Swapping residues on a minibinder for a YceI-like bacterial protein

The target is a lipid/polyisoprenoid-binding YceI-like domain-containing protein from Bacteria, and the binder is a 63-residue minibinder. Nothing here was tested in the lab: the structures, and every effect on binding, are model predictions.

Target sequence: MFKLNLFKSAALALACASLAMTTLPAQAGVVKGHAGTTFTLTPVTFDTSGNPTKFTHTVDGVVRVFEIGNCTFHADVIVLPPKPNTADPWLLAGTFRITSANGATILNADAVGTATPDPANPALFLNFHYDVKFTGGTGAMTNARGTADVDGFAMFTDVATGKGNATWLLQGNVATRNHRHND
Starting binder sequence: MEFLEYFIEFMVSHLKADPDIEEMRQTIDFDGQEYTLRAWYSRDEKRYYAEIRNEDGELLYAA

Predicted complex (target, then binder):
Amino acid sequence: MFKLNLFKSAALALACASLAMTTLPAQAGVVKGHAGTTFTLTPVTFDTSGNPTKFTHTVDGVVRVFEIGNCTFHADVIVLPPKPNTADPWLLAGTFRITSANGATILNADAVGTATPDPANPALFLNFHYDVKFTGGTGAMTNARGTADVDGFAMFTDVATGKGNATWLLQGNVATRNHRHND
Amino acid sequence: MEFLEYFIEFMVSHLKADPDIEEMRQTIDFDGQEYTLRAWYSRDEKRYYAEIRNEDGELLYAA
Repeated sequence: MFKLNLFKSAALALACASLAMTTLPAQAGVVKGHAGTTFTLTPVTFDTSGNPTKFTHTVDGVVRVFEIGNCTFHADVIVLPPKPNTADPWLLAGTFRITSANGATILNADAVGTATPDPANPALFLNFHYDVKFTGGTGAMTNARGTADVDGFAMFTDVATGKGNATWLLQGNVATRNHRHND
Repeated sequence: MEFLEYFIEFMVSHLKADPDIEEMRQTIDFDGQEYTLRAWYSRDEKRYYAEIRNEDGELLYAA
């Protein structure tokens, strides 16, 4: 048994306490969205056979975030393809930026994830997942913290230029420092 | 065309996974052509729909 701790003098336990004390009013808000994006995958390093071993990956598009509306999405991601002849996933790591339509609210995140070829077309189709950690923002997202999942599907549409499209969901929680000291 | 049909089925699956989403639209450039993919839930009919249209607005796929 561990105590829900309390801890920090400003933290009120959400679990269990008894309370007339309901859930804390500064609890994280739900962040949910869906997106259509375009991406460009550009090789950076190569093995001795000329196969790419690292890519830069830029992503741009629209993410509709519940209660905020249509936002501009941008990501810069490093992509490591799997070693040849393995079933290992592609490895993804980068930063996300979500910007409200008027530019006043920005939500920033770090993201790490994986992508796995889709068996319907393993060369062109990928299923991907990111673990997202919010790192701050501006406006309503000042000092934002929290986590989210991104799950989606990506399809290369122009292999010669490394371009493609993705569709994905975002789901998680965010809290801001405007709601006090929930570290 | 079967690539775009596969893509839009993920859009439909996302609608089914999140009932707060009633519609998703995305424009995709594919093989030198621009396509509009639309997936939605009809509250009146209680059904999911999917359509793909070309640049001229012609319906190429419906489900």

How does the starting design sit? Helix 1 of the binder lays F3, Y6, F7, F10, M11 and H14 over a largely greasy face of the target, including F125, F153, M155 and L169. Y6 also hydrogen-bonds to target D118. In the loop that follows, binder D18 and D20 form salt bridges with target K32, and I21 rests on target H34. Binder strand 1 then runs along the target: M24 meets H34, Q26 packs on G36 and its side chain hydrogen-bonds to the backbone of A166, I28 touches M155 and N165, and F30 touches T157.

In each round below, try guessing before reading the answer. Every swap is made on the running best, which at first is the starting design.

1. What happens with Q to S at position 26, in binder strand 1?
Prediction: this swap far underperforms the running best in silico, so the start stays in place. Q26 packs on target G36 and bonds to the backbone of A166; with S26 the model settles on no clear placement. Serine is also polar but shorter, so it may not reach the same partners.

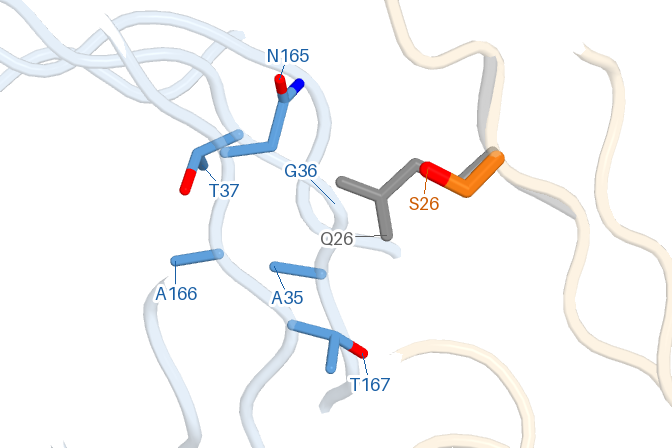
Close-up of Q to S at binder position 26, laid onto the earlier design's pose, with the old side chain gray, the new one orange and target residues A35, G36, T37, N165, A166 and T167 blue. In every panel, a dashed line is a polar contact in that particular model; the description keeps to bonds found in a majority of the models.

2. What if I becomes Y at position 21, in the loop, while F becomes S at position 30, in strand 1?
Prediction: the pair is expected to be a weaker binder, and the running best is unchanged. Y21 keeps target H34, adds R64, V65 and F66, and hydrogen-bonds to the backbone of V65 and F66. S30 still touches T157. Elsewhere, H14 gains a hydrogen bond to T167 and F3 trades L124 for M155, but D18 loses its salt bridge with K32. That lost charge pairing may outweigh the gains, though the two swaps cannot be separated.

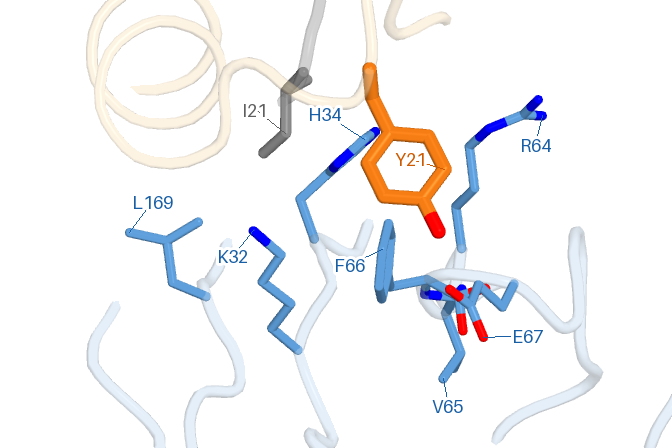
Close-up of I to Y at binder position 21, with target residues K32, H34, R64, V65, F66, E67 and L169.

3. What do F to Y at position 7, on helix 1, and Q to N at position 26 do together?
Prediction: far weaker binding is expected, and the start is kept. F7 had packed on target F153, M155, N165, A166 and T167, and Q26 had held G36 and the backbone of A166. Neither new side chain gets a reliable placement. The shorter N26 may fall short of its partners, but this round alone cannot say which swap matters.

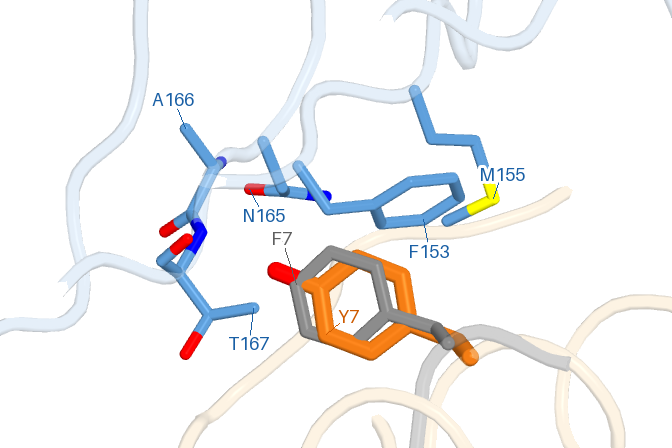
Close-up of F to Y at binder position 7, with target residues F153, M155, N165, A166 and T167.

4. Can strand 1 take Q to T at position 26 along with F to L at position 30?
Prediction: no, the double swap underperforms by a wide margin in silico and is not carried forward. The model loses confidence in both residues, and with them the contacts to target G36 and A166 at position 26 and to T157 at position 30. Threonine is shorter than glutamine, which may cost reach; the share owed to L30 is unknown.

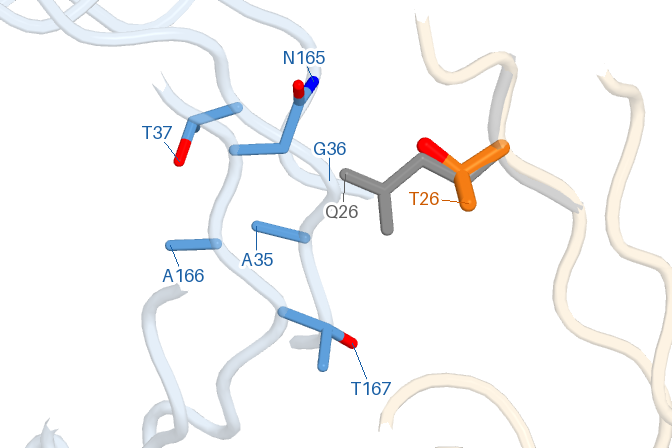
Close-up of Q to T at binder position 26, laid onto the earlier design's pose, with target residues A35, G36, T37, N165, A166 and T167.

5. In the loop, what follows from D to N at position 18 and I to E at position 21?
Prediction: the result is expected to be a much weaker binder, so the running best stands. D18 had a salt bridge with target K32 and I21 packed on H34; neither replacement is placed with confidence. Asparagine carries no charge, so it cannot restore the salt bridge, which may be part of the loss.

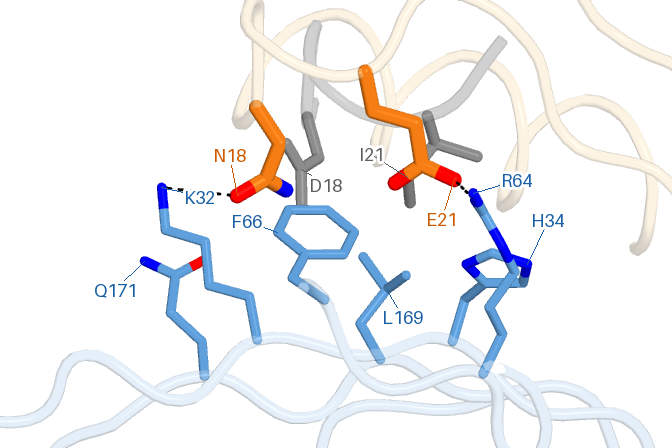
Close-up of D to N at binder position 18 and I to E at position 21, with target residues K32, H34, R64, F66, L169 and Q171.

6. How does the design respond to F to W at position 10, on helix 1, with F to K at position 30?
Prediction: it falls far behind the running best in silico, and the start remains. F10 had packed on target F153 and F30 on T157; the modelled positions of both new residues are unreliable. Tryptophan is bulkier than phenylalanine and may fit poorly here, but K30 could equally be to blame.

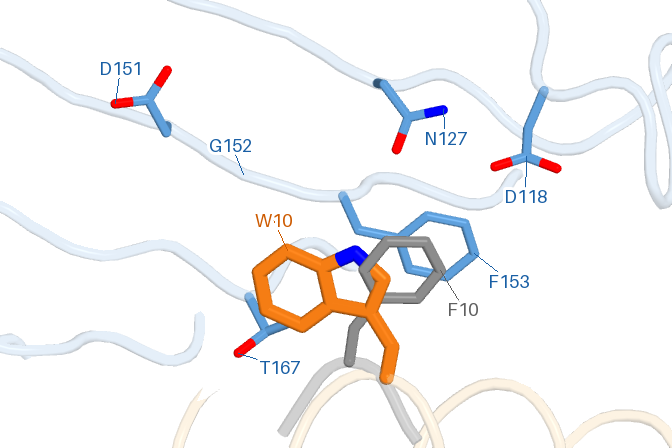
Close-up of F to W at binder position 10, with target residues D118, N127, D151, G152, F153 and T167.

7. What does H to L at position 14, near the end of helix 1, change?
Prediction: this single swap outperforms the start in silico and becomes the running best. L14 touches the same target residues as H14 did: T167, W168 and L169. Farther off, I28 loses M155 and D29 loses a backbone hydrogen bond to T157. With the local contacts unchanged, a likely reason is that leucine, being nonpolar, suits W168 and L169 better than histidine.

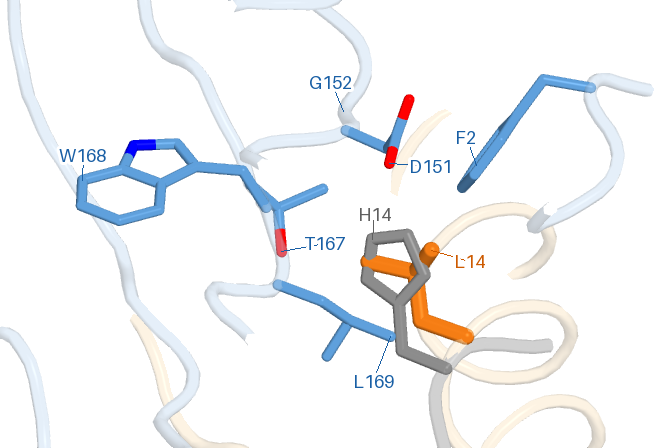
Close-up of H to L at binder position 14, with target residues F2, D151, G152, T167, W168 and L169.

8. With L14 now in place, what of Y to Q at position 6 and A to E at position 17, both on helix 1?
Prediction: binding is expected to be far weaker, and the L14 design is kept. Y6 had bonded to target D118 and packed on D118, A120, F125 and F153; Q6 keeps only F125. E17 merely grazes L169, where A17 had no steady contact. Losing the aromatic ring probably strips away much of the packing, though E17 came along too.

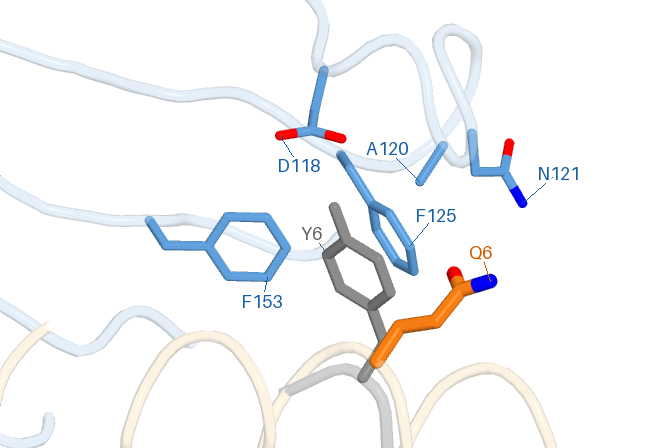
Close-up of Y to Q at binder position 6, with target residues D118, A120, N121, F125 and F153.

9. Could strand 1 carry M to Q at position 24 and I to N at position 28?
Prediction: the pair far underperforms in silico, leaving the running best as it was. M24 had packed on target H34 and I28 on N165; after the swaps neither residue has a dependable position. Both changes replace a greasy side chain with a polar one, which may weaken packing along this edge.

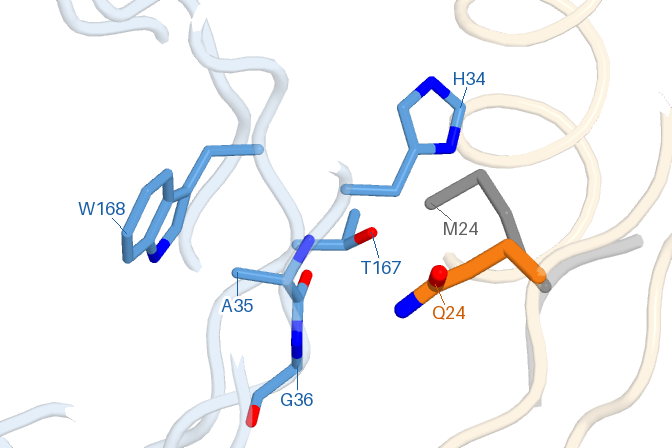
Close-up of M to Q at binder position 24, with target residues H34, A35, G36, T167 and W168.

10. What if the loop residue at position 21 goes from I to W, with nothing else changed?
Prediction: a much weaker binder is expected, and I21 stays. Yet the contacts grow: I21 met target H34 and F66, while W21 meets K32, G33, H34, R64 and F66, and the backbone of E23 gains a hydrogen bond to H34. The contacts do not explain the drop; tryptophan's bulk may carry a cost they do not show.

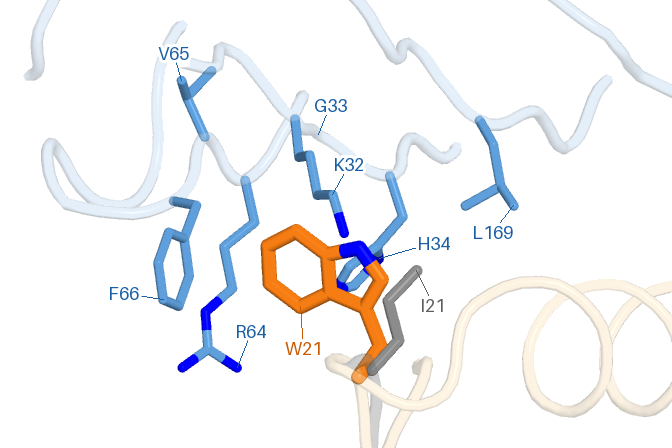
Close-up of I to W at binder position 21, with target residues K32, G33, H34, R64, V65, F66 and L169.

11. What do F to I at position 7 and D to S at position 29, in strand 1, do together?
Prediction: the double swap trails far behind the running best in silico and is dropped. F7 had a broad footprint on target F153, M155, N165, A166 and T167, while D29 only brushed T157 and N165. Neither new residue is confidently placed. Isoleucine lacks an aromatic ring, which may matter beside F153, but S29 is not ruled out.

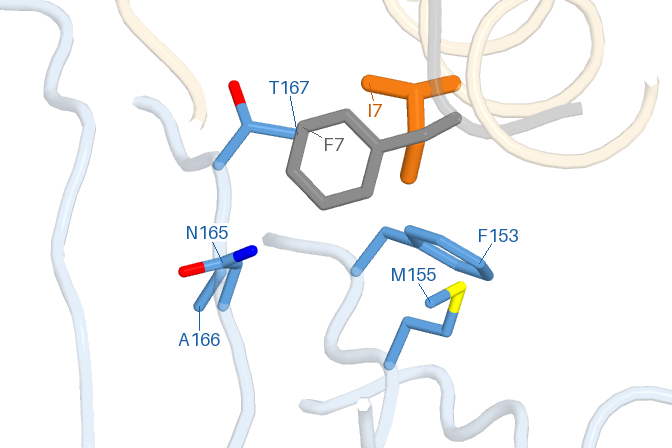
Close-up of F to I at binder position 7, with target residues F153, M155, N165, A166 and T167.

12. Position 7 again: what about F to Y, this time with E to A at position 55, in a loop?
Prediction: this pair is expected to be a stronger binder and becomes the running best. Y7 keeps all five of F7's target neighbors and adds side-chain hydrogen bonds to the backbone of A166 and T167; I28 also regains M155. Position 55 has no steady target contact before or after. Tyrosine's hydroxyl plausibly helps by adding polar bonds to the packing, though A55's share is untested.

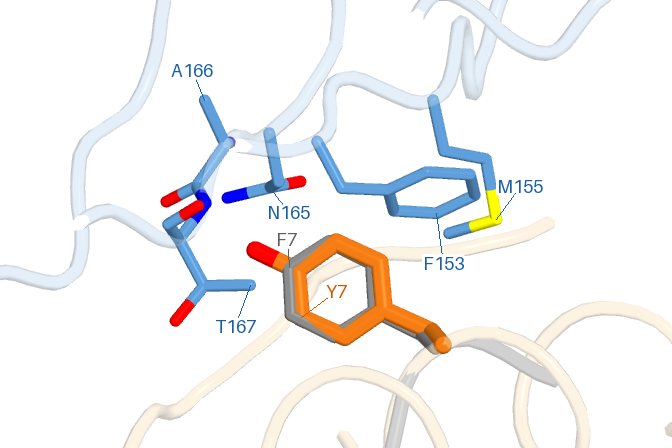
Close-up of F to Y at binder position 7, with target residues F153, M155, N165, A166 and T167.

13. On helix 1, what do F to W at position 3 and L to I at position 14 bring?
Prediction: the pair underperforms in silico, so F3 and L14 are retained. The listed contacts do not move: position 3 still packs on target L124 and F125, and position 14 on T167, W168 and L169. Contacts therefore give no explanation, and the two swaps cannot be told apart.

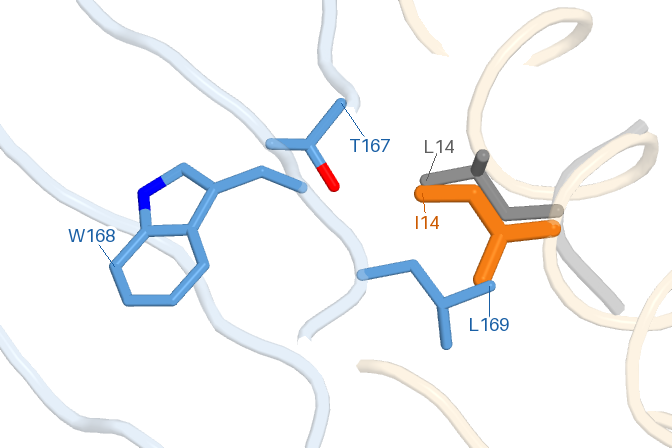
Close-up of L to I at binder position 14, with target residues T167, W168 and L169.

14. What does Q to N at position 26 do on its own?
Prediction: it is expected to bind far more weakly, and Q26 is kept. Q26 had packed on target G36 and bonded to the backbone of T37 and A166. N26 makes only fleeting contact with A35, G36, A166 and T167, despite a new backbone hydrogen bond from T27 to N165. Asparagine's shorter side chain is the likely reason.

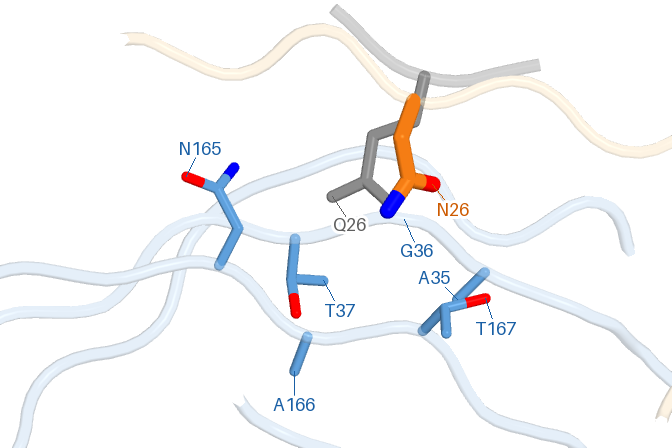
Close-up of Q to N at binder position 26, with target residues A35, G36, T37, N165, A166 and T167.

15. What if F becomes K at position 10, on helix 1, while T becomes H at position 36, in strand 2?
Prediction: the pair far outperforms the previous design in silico and becomes the running best. F10 had packed on target G152 and F153; K10 forms a salt bridge with D118, hydrogen-bonds to N127 and packs on F125 and F153. Y7 gains F125 and a bond to T167, and M11 gains F153, while Y6 loses F153, Y7 loses A166 and L14 loses W168. Position 36 touches nothing on the target either way. Lysine's positive charge opposite D118 probably helps, though H36 was not tested apart.

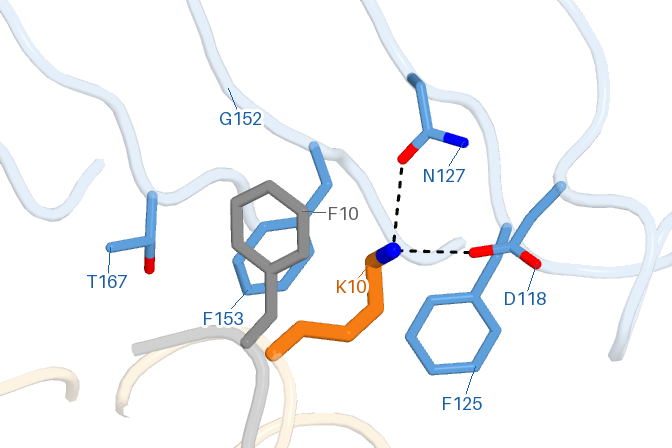
Close-up of F to K at binder position 10, with target residues D118, F125, N127, G152, F153 and T167.

16. On this new background, what do M to L at position 24 and Q to N at position 26 do?
Prediction: essentially nothing; binding is expected to be about level, and the running best is not replaced. L24 keeps target H34 and swaps L169 for T167, while I21 picks up K32 and L169. N26 gives up N165 and the backbone of T37 but holds G36, the backbone of A166 and T167. The bonds that N26 keeps may be why little is lost.

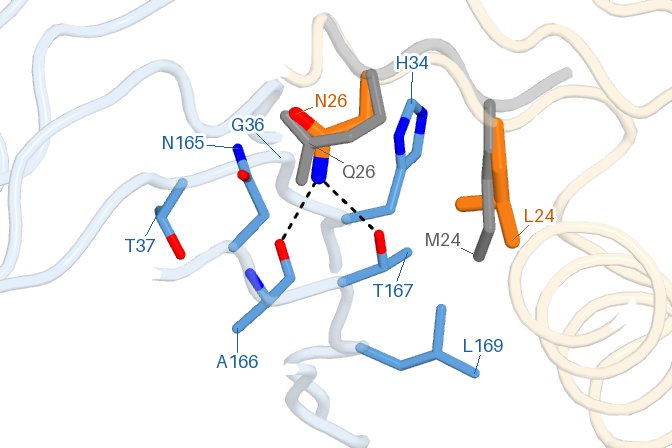
Close-up of M to L at binder position 24 and Q to N at position 26, with target residues H34, G36, T37, N165, A166, T167 and L169.

17. And if Q to N at position 26 is paired with I to V at position 21?
Prediction: again no real change is expected, and the running best stays. V21 keeps target H34 but drops F66; M24 moves from H34 to T167. N26 again holds G36, the backbone of A166 and T167. Valine is smaller than isoleucine but still nonpolar, which may explain why this spot accepts it.

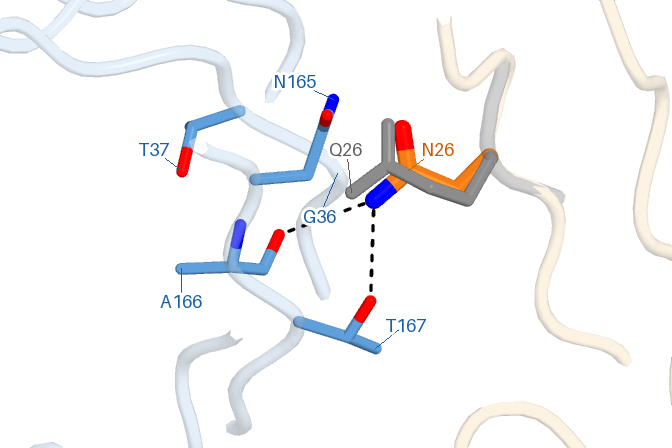
Close-up of Q to N at binder position 26, with target residues G36, T37, N165, A166 and T167.

The overall best is the design from round 15, carrying Y7, K10, L14, H36 and A55. It is predicted to be a far stronger binder than the start.

Final binder sequence: MEFLEYYIEKMVSLLKADPDIEEMRQTIDFDGQEYHLRAWYSRDEKRYYAEIRNADGELLYAA

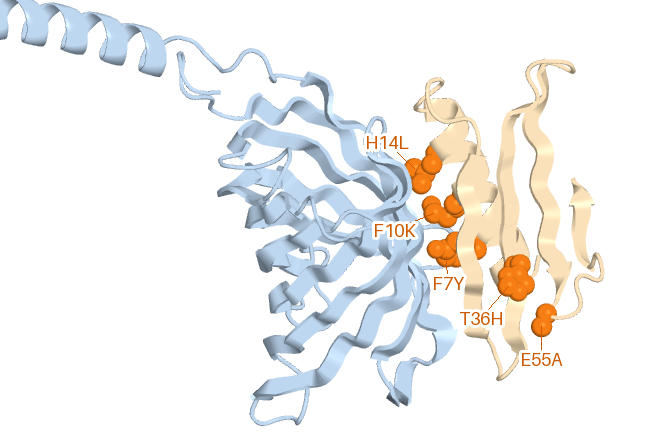
The whole final complex, with the target pale blue, the binder pale orange and the side chains that differ from the start as orange spheres.

What does this target want from a binder? The predictions favor a helix that mixes packing with a few well-placed polar groups. Leucine at position 14 is the clearest case, since it beat histidine alone; isoleucine there did worse, but only alongside W3. Tyrosine at position 7 can pack on F153 and M155 while bonding near A166 and T167. Its failure in round 3 came with N26, which also failed alone at that stage. Lysine at position 10 can pair with target D118 while resting on F125 and F153. Both gains arrived with a second swap at a site that does not touch the target. Tyrosine at position 6 looks worth keeping, although its replacement was never tested alone.

Next to the helix, a small greasy residue suits position 21: tryptophan alone was predicted far worse, and tyrosine and glutamate did poorly in pairs. Acidic residues at 18 and 20 match target K32, though only 18 was changed, and never alone. In strand 1, glutamine at 26 is the safest choice. Serine and asparagine each failed alone early on, yet asparagine held level in both pairs on the final background, so its cost depends on the surroundings. Greasy residues at 24 and 28 are favored over polar ones, with leucine acceptable at 24. Phenylalanine at 30 was never beaten, but each of its replacements came with another swap, so that lesson stays tentative.

The predictions advise against shortening the side chain at 26 without support nearby, adding bulk at 21, or judging a swap by its number of contacts alone.